# Nanobody variants against bacterial ribosomal protein bL21

The target is bL21, a protein of the large ribosomal subunit: MYAVIKTGGKQYRVAAGEKLKVEQLAGEVGAAVTIGDVLLVSDGEALRVGAPRVTGASVTATVLAHGRGDKIGIFKMRRRKHYRKNQGHRQNYTELRIDSING

The starting nanobody (VHH) is: EVQLVESGGGLVQPGGSLRLSCAASGFTEDDDFMSWVRQAPGKGLEWIGRINYSGRTNYNPSLKSLVTISRDNSKNTLYLQMNSLRAEDTATYYCARLLVDRYDPQRVQMIWGQGTTVTVSS

In silico complex, binder last:
């Protein structure tokens, strides 16, 4: 059984027990979060498909962490054949554990 | 970029048959299933069935005897064969595809076609 959820402008396929990093959400570590933007639910054989949301479906998750990631830059060093290049886009994220798929 | 285009809809008499097509373009790698979904006027979406790349199908049990889904991988085309059509089969028919990201199997993208309309009427 899995669901497709939308959060932070992105879509994810998730199942209970999985961990997932998403765009930053509000909530303290340990708090429960309910994601109502469920686009699809699969129970292995049948699909329920939303337009855009599956009515009555939700995903419950627990906040595991908040963080900020940088893209790794390649250092290019000049004059001594050493270059430093730091091209990153910092993004705040929230790590979730998927607890249940409801509805 | 990625597009799905349905065709083959139109007016058909009760008891008739119709084959819908869904042409996929804008991508070459696809480990996902493709689905047919329909929406009758004023109703919600009804899932018809799905097919994976190898040709394995799963159908909505209430429609299984009325429809056959197939695909031609050389043409990137999905088909829906409908038989013994009734007025209640009047709907807009959509194909849909779940694309899985190349590098992150948790990231997906749900892609829909514009729909093709089937009217079953005398």
């Amino acid at each position: 059984m899995y669901a497709v959820i939308k959060t932070g402008g992105k879509q994810y396929r998730v199942a209970a027990g999985e961990k997932l990093k998403v765009e930053q959400l509000a909530g303290e570590v340990g708090a429960a979060v309910t994601i109502g933007d469920v686009l699809l639910v699969s129970d292995g054989e049948a699909l329920r498909v939303g337009a855009p949301r599956v009515t009555g479906a939700s995903v419950t998750a627990t906040v595991l962490a908040h963080g900020r990631g940088d893209k790794i830059g390649i250092f290019k060093m000049r004059r001594r054949k050493h270059y430093r290049k730091n091209q990153g886009h910092r993004q705040n994220y929230t790590e979730l554990r998927i607890d249940s798929i409801n509805g | 970029e990625v597009q799905l285009v349905e065709s083959g809809g139109g007016l058909v008499q009760p008891g008739g048959s119709l084959r819908l097509s869904c042409a996929a373009s804008g991508f070459t790698e696809d480990d996902d299933f493709m689905s047919w979904v329909r929406q009758a006027p004023g109703k919600g979406l009804e899932w018809i069935g799905r097919i994976n790349y190898s040709g394995r199908t799963n159908y909505n049990p209430s429609l299984k005897s009325l429809v056959t889904i197939s695909r031609d991988n050389s043409k990137n085309t999905l088909y829906l064969q409908m038989n013994s059509l009734r007025a209640e089969d009047t709907a807009t028919y959509y194909c849909a595809r779940l694309l899985v990201d190349r590098y992150d199997p948790q990231r997906v993208q749900m892609i829909w076609g514009q729909g093709t309309t089937v009217t079953v009427s005398s």

The site consists mostly of strands. The binder's CDR3 pairs backbone to backbone with target Gln11 and Arg13 and covers target Val4, Leu20 and Leu40. Its other loops and framework meet the target from Gly44 to Ala51.

All structures and binding effects here come from computer modelling of the interface, not from measurement. Numbering runs sequentially along each chain, and residues are the binder's unless marked as the target's. Each variant is built on and compared with the reference, the best design so far.

## Gln106 to Trp, Arg107 to Tyr

In CDR3, Gln106 hydrogen-bonds to the backbones of target Arg13 and Lys19 and touches target Leu20, while Arg107 lies against target Lys10 and Tyr12. Computed binding goes down sharply. No reliable complex emerges, perhaps because two aromatic rings crowd the paired strand.

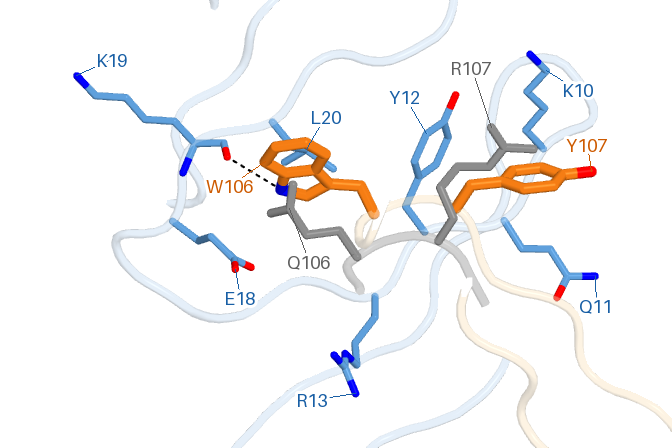
Gln106 to Trp and Arg107 to Tyr, with old side chains gray, new ones orange, and target residues, including Lys10, Tyr12 and Leu20, blue. Dashes in these pictures mark polar contacts in a single prediction; the description keeps to bonds found in a majority of the models.

## Val100 to Ile, Gln106 to His, Arg107 to Ile

The same pair changes along with Val100, which grazes target Arg13. Predicted affinity is about the same, and the reference stays. Ile100 remains peripheral, His106 trades the bond to target Lys19 for one to target Glu18, and Ile107 keeps target Tyr12 without placing a positive charge near target Lys10. Small gains and losses may cancel.

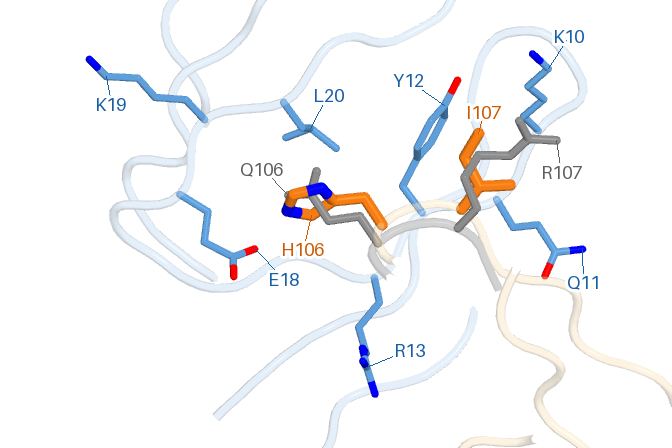
Gln106 to His and Arg107 to Ile beside target Tyr12, Glu18 and Leu20.

## Asn58 to Leu, Gln109 to Pro

Asn58 in CDR2 hydrogen-bonds to target Glu45, and Gln109 in CDR3 brushes target Gln11. The calculation strongly disfavors the variant and cannot place it with confidence. Leucine has no side-chain group for hydrogen bonding, and proline may distort the CDR3 strand.

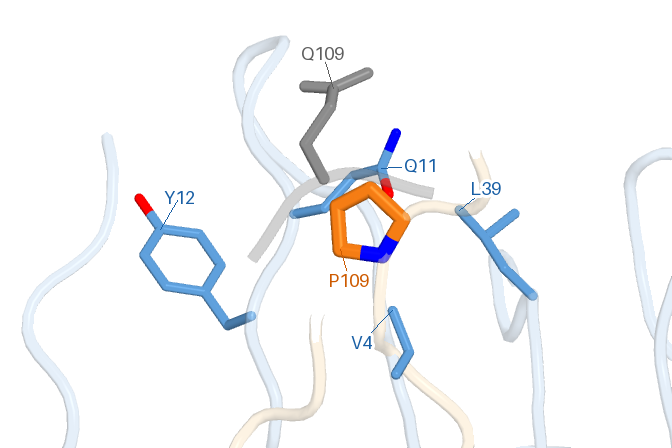
Gln109 to Pro, overlaid on the reference pose, near target Gln11 and Leu39.

## Arg50 to Thr, Pro105 to Gly, Arg107 to His

Arg50 in CDR2 bonds to the backbone of target Gly44, Pro105 skims target Arg13, and Arg107 contacts target Lys10 and Tyr12. This variant scores far below the reference. Its pose is uncertain, though a CDR3 loosened by glycine is one possible cause.

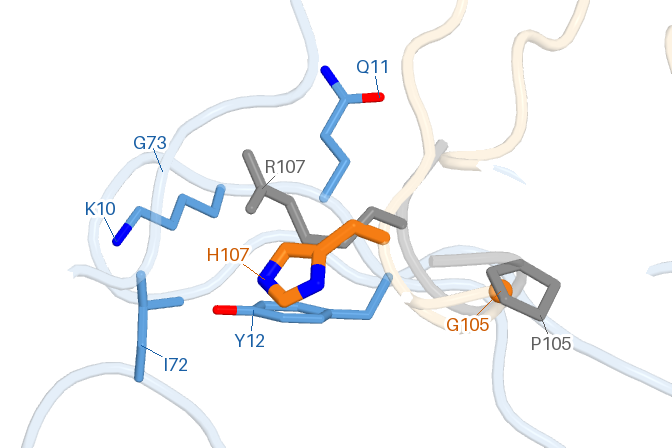
Arg107 to His and Pro105 to Gly with target Lys10, Tyr12 and Ile72.

## Gln106 to Glu, Val108 to Leu, Met110 to Phe

Gln106 pairs with target Arg13. Val108 nestles among target Val4, Gln11, Tyr12 and Arg13, and Met110 rests on target Leu40. Predicted affinity is much lower, with no dependable pose. The larger side chains may overfill the interface, and Glu106 could repel target Glu18.

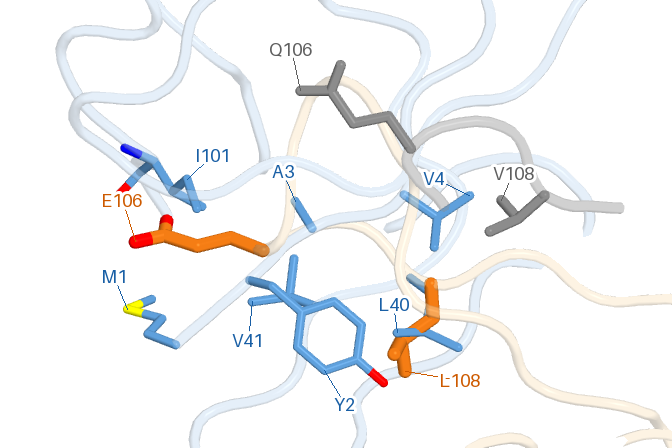
Val108 to Leu and Gln106 to Glu, overlaid on the reference pose, with target Tyr2, Val4 and Leu40.

## Val108 to Ser, Met110 to His

Both original residues bond through their backbones to target Gln11 while covering target Val4 and Leu40. The changes are predicted to be very harmful. No clear binding mode remains, plausibly because polar side chains are poor partners for this hydrophobic patch.

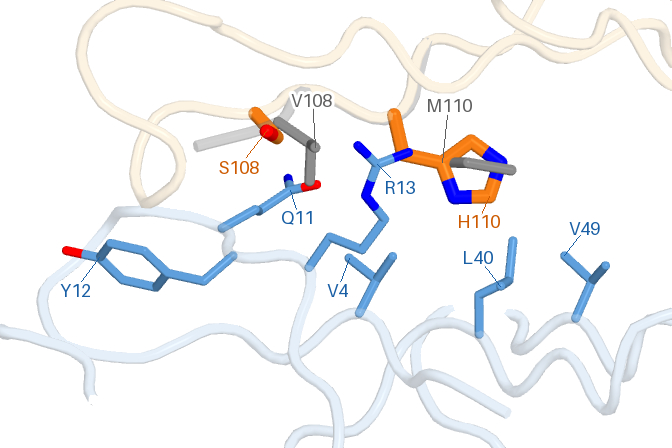
Val108 to Ser and Met110 to His, overlaid on the reference pose, near target Val4, Gln11 and Leu40.

## Arg50 to Tyr, Arg56 to Tyr, Met110 to Leu

Arg50 bonds to target Gly44, Arg56 in CDR2 has no lasting contact, and Met110 covers target Leu40. Computed binding goes up, and this becomes the reference.

Tyr50 gives up the hydrogen bond and leans on target Leu47. Leu110 keeps methionine's contacts and adds target Leu39, while Asn58 moves its bond to the backbone of target Glu45. Better hydrophobic packing is a likely explanation, although no single change can be credited.

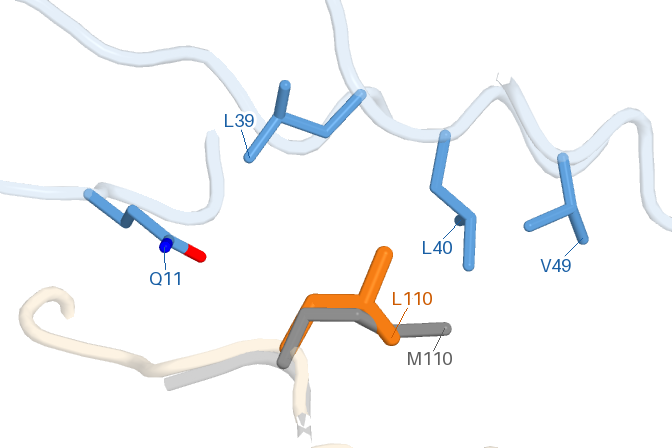
Met110 to Leu among target Gln11, Leu39, Leu40 and Val49.

## Leu98 to Ile, Gln109 to Ser

Leu98 in CDR3 sits against target Val4, and Gln109 only brushes target Gln11. Predicted affinity falls steeply. Ile98 makes just glancing contact with target Tyr2, Val4 and Leu40, and Ser109 stays marginal. Branching nearer the backbone may spoil the fit at 98, even though framework Val37 now reaches target Val49.

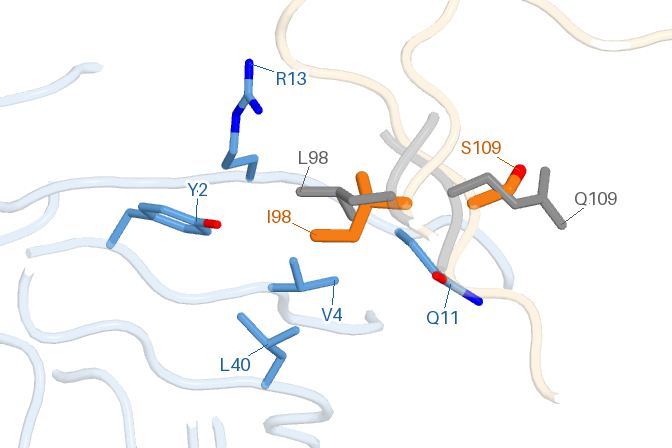
Leu98 to Ile and Gln109 to Ser near target Val4, Gln11 and Leu40.

## Ser35 to Glu, Asn58 to Asp, Gln106 to His

Ser35 in CDR1 grazes target Leu47, Asn58 bonds to target Glu45, and Gln106 bonds to target Arg13 and Lys19. The combination is strongly disfavored. Glu35 gains a bond to target Tyr2, but the pose shifts: Phe33 leaves target Leu47, Trp47 leaves target Ala46, and Asp58 disengages. Since His106 appears in an earlier neutral variant, the new acids are likelier culprits, with Asp58 possibly repelled by target Glu45.

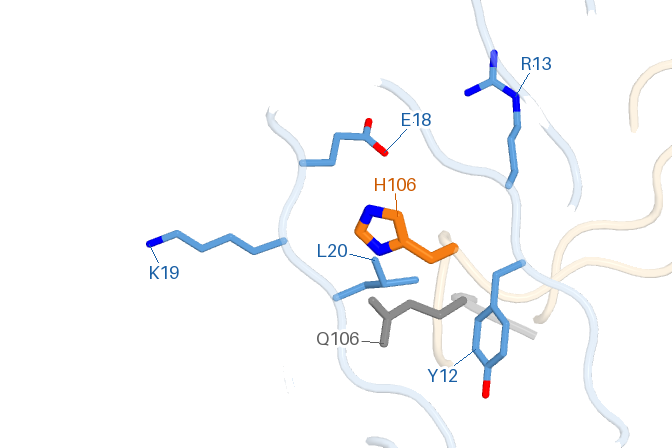
Gln106 to His, with the reference overlaid on the new pose, near target Arg13, Lys19 and Leu20.

## Phe33 to Tyr, Leu98 to Gly, Leu110 to Lys

Phe33 in CDR1 covers target Leu40 and Leu47, Leu98 meets target Val4, and Leu110 meets target Leu39 and Leu40. Computed binding drops heavily, leaving no trustworthy pose. Removing one leucine side chain and replacing another with a charge probably undermines the hydrophobic core.

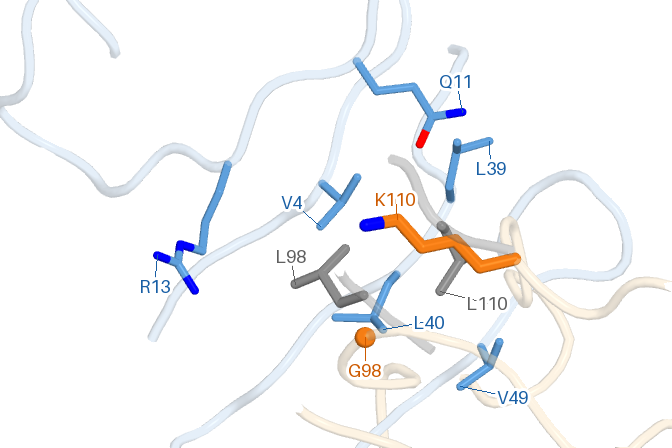
Leu110 to Lys and Leu98 to Gly, overlaid on the reference pose, near target Val4, Leu39 and Leu40.

## Tyr53 to Ser, Tyr56 to Arg

Neither CDR2 tyrosine touches the target consistently, and the second change restores the starting arginine. The variant scores above the reference and replaces it. Neither new residue makes steady contact, although Gln106 gains a hydrogen bond to target Glu18. The local contacts do not explain the improvement.

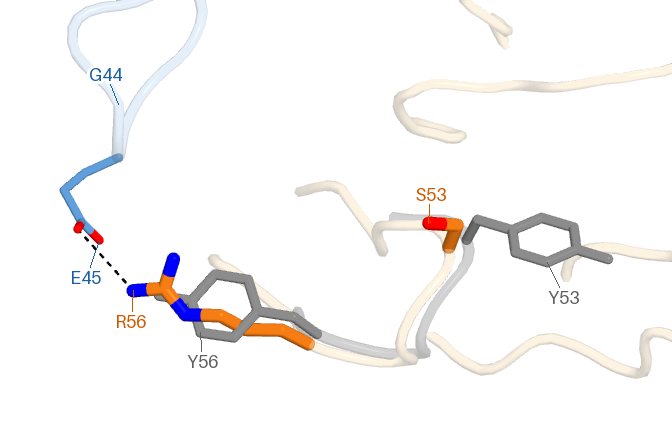
Tyr56 to Arg and Tyr53 to Ser with target Gly44 and Glu45.

## Pro105 to Asp, Arg107 to Met, Val108 to Thr

Pro105 skims target Arg13, Arg107 lies on target Lys10 and Tyr12, and Val108 fills the space beside target Val4. Predicted affinity is far lower. Asp105 stays peripheral and Met107 keeps target Tyr12. Thr108 preserves the backbone bond but packs only against target Arg13, suggesting that a hydroxyl is unwelcome here even at valine's size.

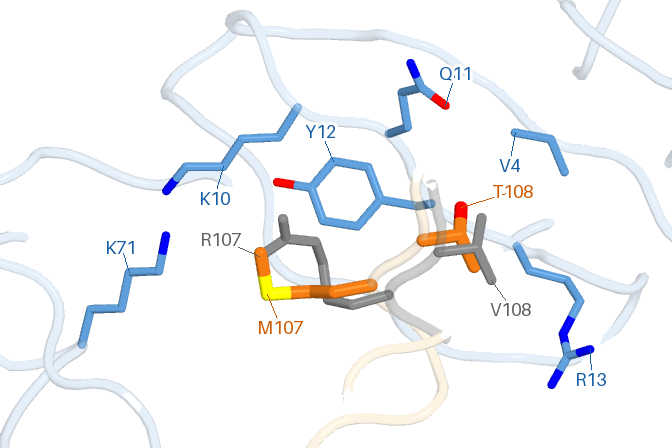
Val108 to Thr and Arg107 to Met beside target Val4, Tyr12 and Arg13.

## Val108 to Tyr, Leu110 to Phe

These aliphatic residues cover target Val4 and Leu40 and both bond to target Gln11. The aromatic pair scores far below the reference. No convincing complex forms, and the rings may be too bulky to let the backbones pair.

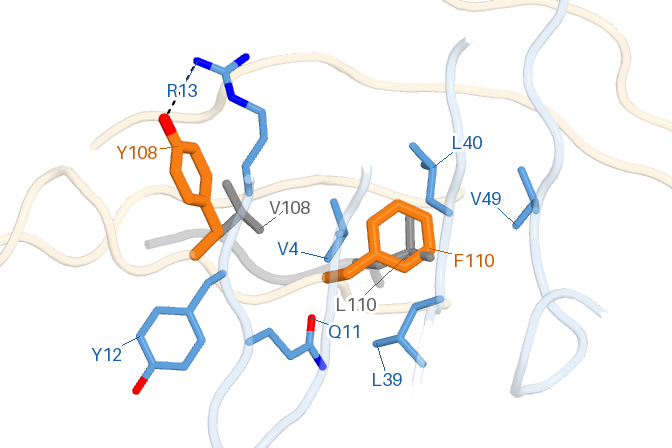
Val108 to Tyr and Leu110 to Phe near target Val4, Gln11 and Leu40.

## Asp32 to Gln, Arg56 to Thr

In the reference, Asp32 of CDR1 hydrogen-bonds to target Tyr2 and forms a salt bridge with target Arg13, while Arg56 has no steady partner. Computed binding goes down. Gln32 merely rests against target Arg13, and Thr56 stays free. Elsewhere, Tyr50 gains a bond to the backbone of target Glu45, but contacts with target Glu18 and Gly50 disappear. The missing salt bridge is a plausible cause.

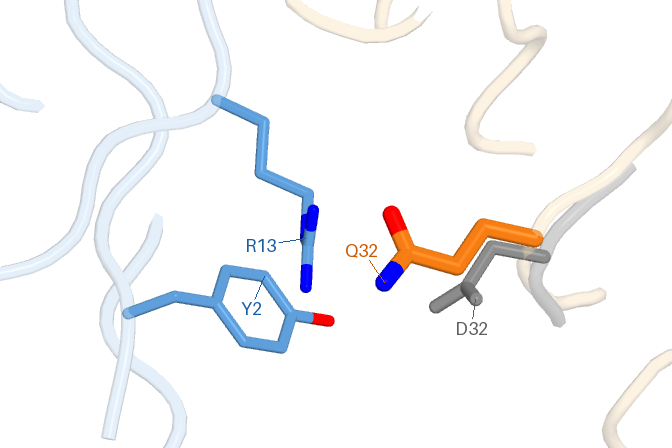
Asp32 to Gln beside target Tyr2 and Arg13.

## Pro105 to Asp, Gln106 to Trp, Arg107 to Tyr

This stretch runs along target Lys10, Tyr12 and Arg13, with Gln106 also bonding to target Glu18 and Lys19. The calculation heavily disfavors the variant. As with the earlier Trp106 and Tyr107 pair, the pose is unresolved, again consistent with crowding or the loss of glutamine's hydrogen bonds.

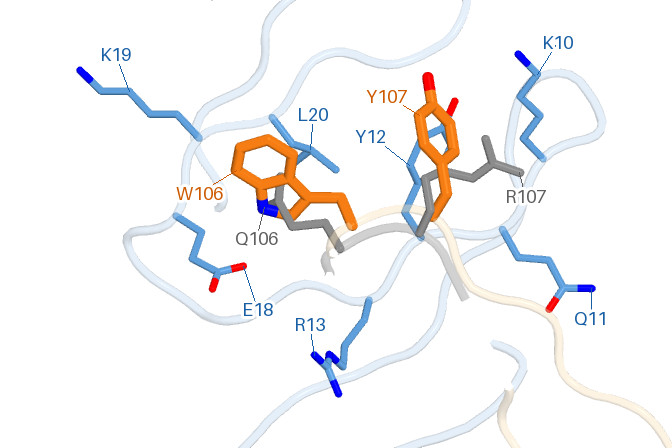
Gln106 to Trp and Arg107 to Tyr near target Tyr12, Glu18 and Lys19.

## Phe33 to Tyr, Pro105 to Asp, Val108 to Leu

Phe33 covers target Leu40 and Leu47, Pro105 grazes target Arg13, and Val108 abuts target Val4. Together the changes are predicted to be very harmful, and the binder has no settled position. Leucine may be too large at 108, though the other changes could contribute.

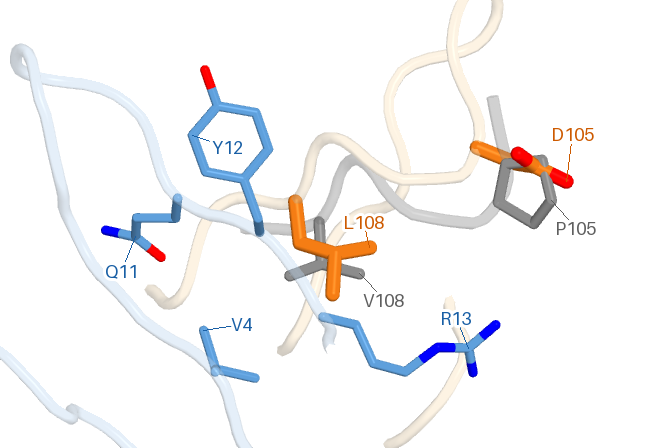
Val108 to Leu and Pro105 to Asp with target Val4, Tyr12 and Arg13.

## Asn58 to Ser, Leu98 to Asn, Val108 to Leu

Asn58 now only brushes target Gly44 and Glu45, while Leu98 and Val108 share target Val4. Predicted affinity is much lower. Without a reliable pose the cause is uncertain, but making one partner of target Val4 polar and enlarging the other probably disrupts their packing.

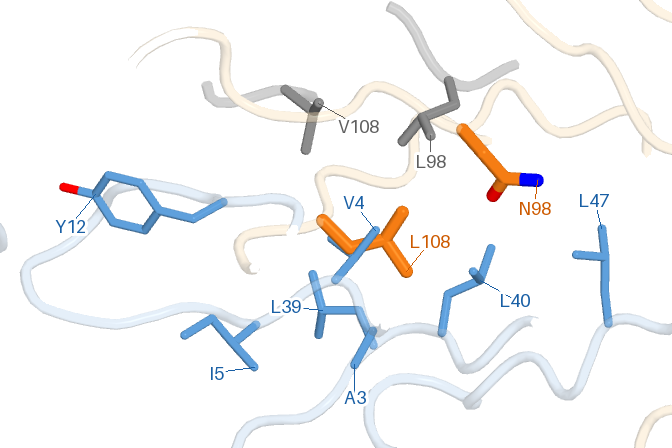
Val108 to Leu and Leu98 to Asn, overlaid on the reference pose, near target Val4, Tyr12 and Leu40.

## Phe33 to Pro, Arg107 to Ala

Phe33 lies over target Leu40 and Leu47, and Arg107 over target Lys10 and Tyr12. Computed binding falls sharply. Pro33 loses steady contact and Ala107 only grazes target Gln11. Asp32 also loses its salt bridge, and Leu45 leaves target Gly50. Lost packing and a distorted CDR1 may both matter.

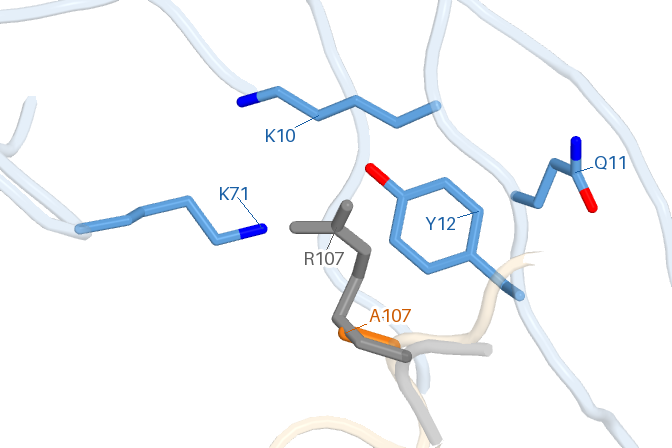
Arg107 to Ala near target Lys10, Gln11 and Tyr12.

## The resulting design and what bL21 wants

The best design carries Arg50 to Tyr, Tyr53 to Ser and Met110 to Leu, and its predicted affinity is far higher than the start's: EVQLVESGGGLVQPGGSLRLSCAASGFTEDDDFMSWVRQAPGKGLEWIGYINSSGRTNYNPSLKSLVTISRDNSKNTLYLQMNSLRAEDTATYYCARLLVDRYDPQRVQLIWGQGTTVTVSS

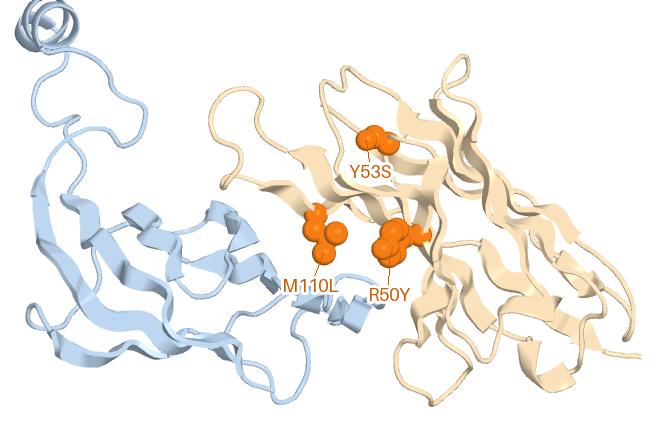
The final complex, with the target pale blue, the binder pale orange and side chains that differ from the start as orange spheres.

The predictions favor a CDR3 whose backbone bonds to target Gln11 and Arg13, with aliphatic Leu98, Val108 and Leu110 covering target Val4 and Leu40. Aromatic Phe33, Trp47 and Tyr50 surround target Leu47, while framework Leu45 and Trp112 cover target Val49 to Ala51.

Around that core, the favored design uses polar partners: Asp32 for target Tyr2 and Arg13, Asp104 for target Lys71, and Gln106 for target Glu18 and Lys19. Position 107 appears to need a side chain that reaches target Tyr12, but not necessarily a charged one.

The calculations argue against larger or polar residues at 108, aromatic or charged ones at 110, replacing Leu98, paired large aromatics at 106 and 107, proline at 33 or 109, and an acid beside target Glu45. Because every variant combines changes, these are inferred preferences rather than isolated effects.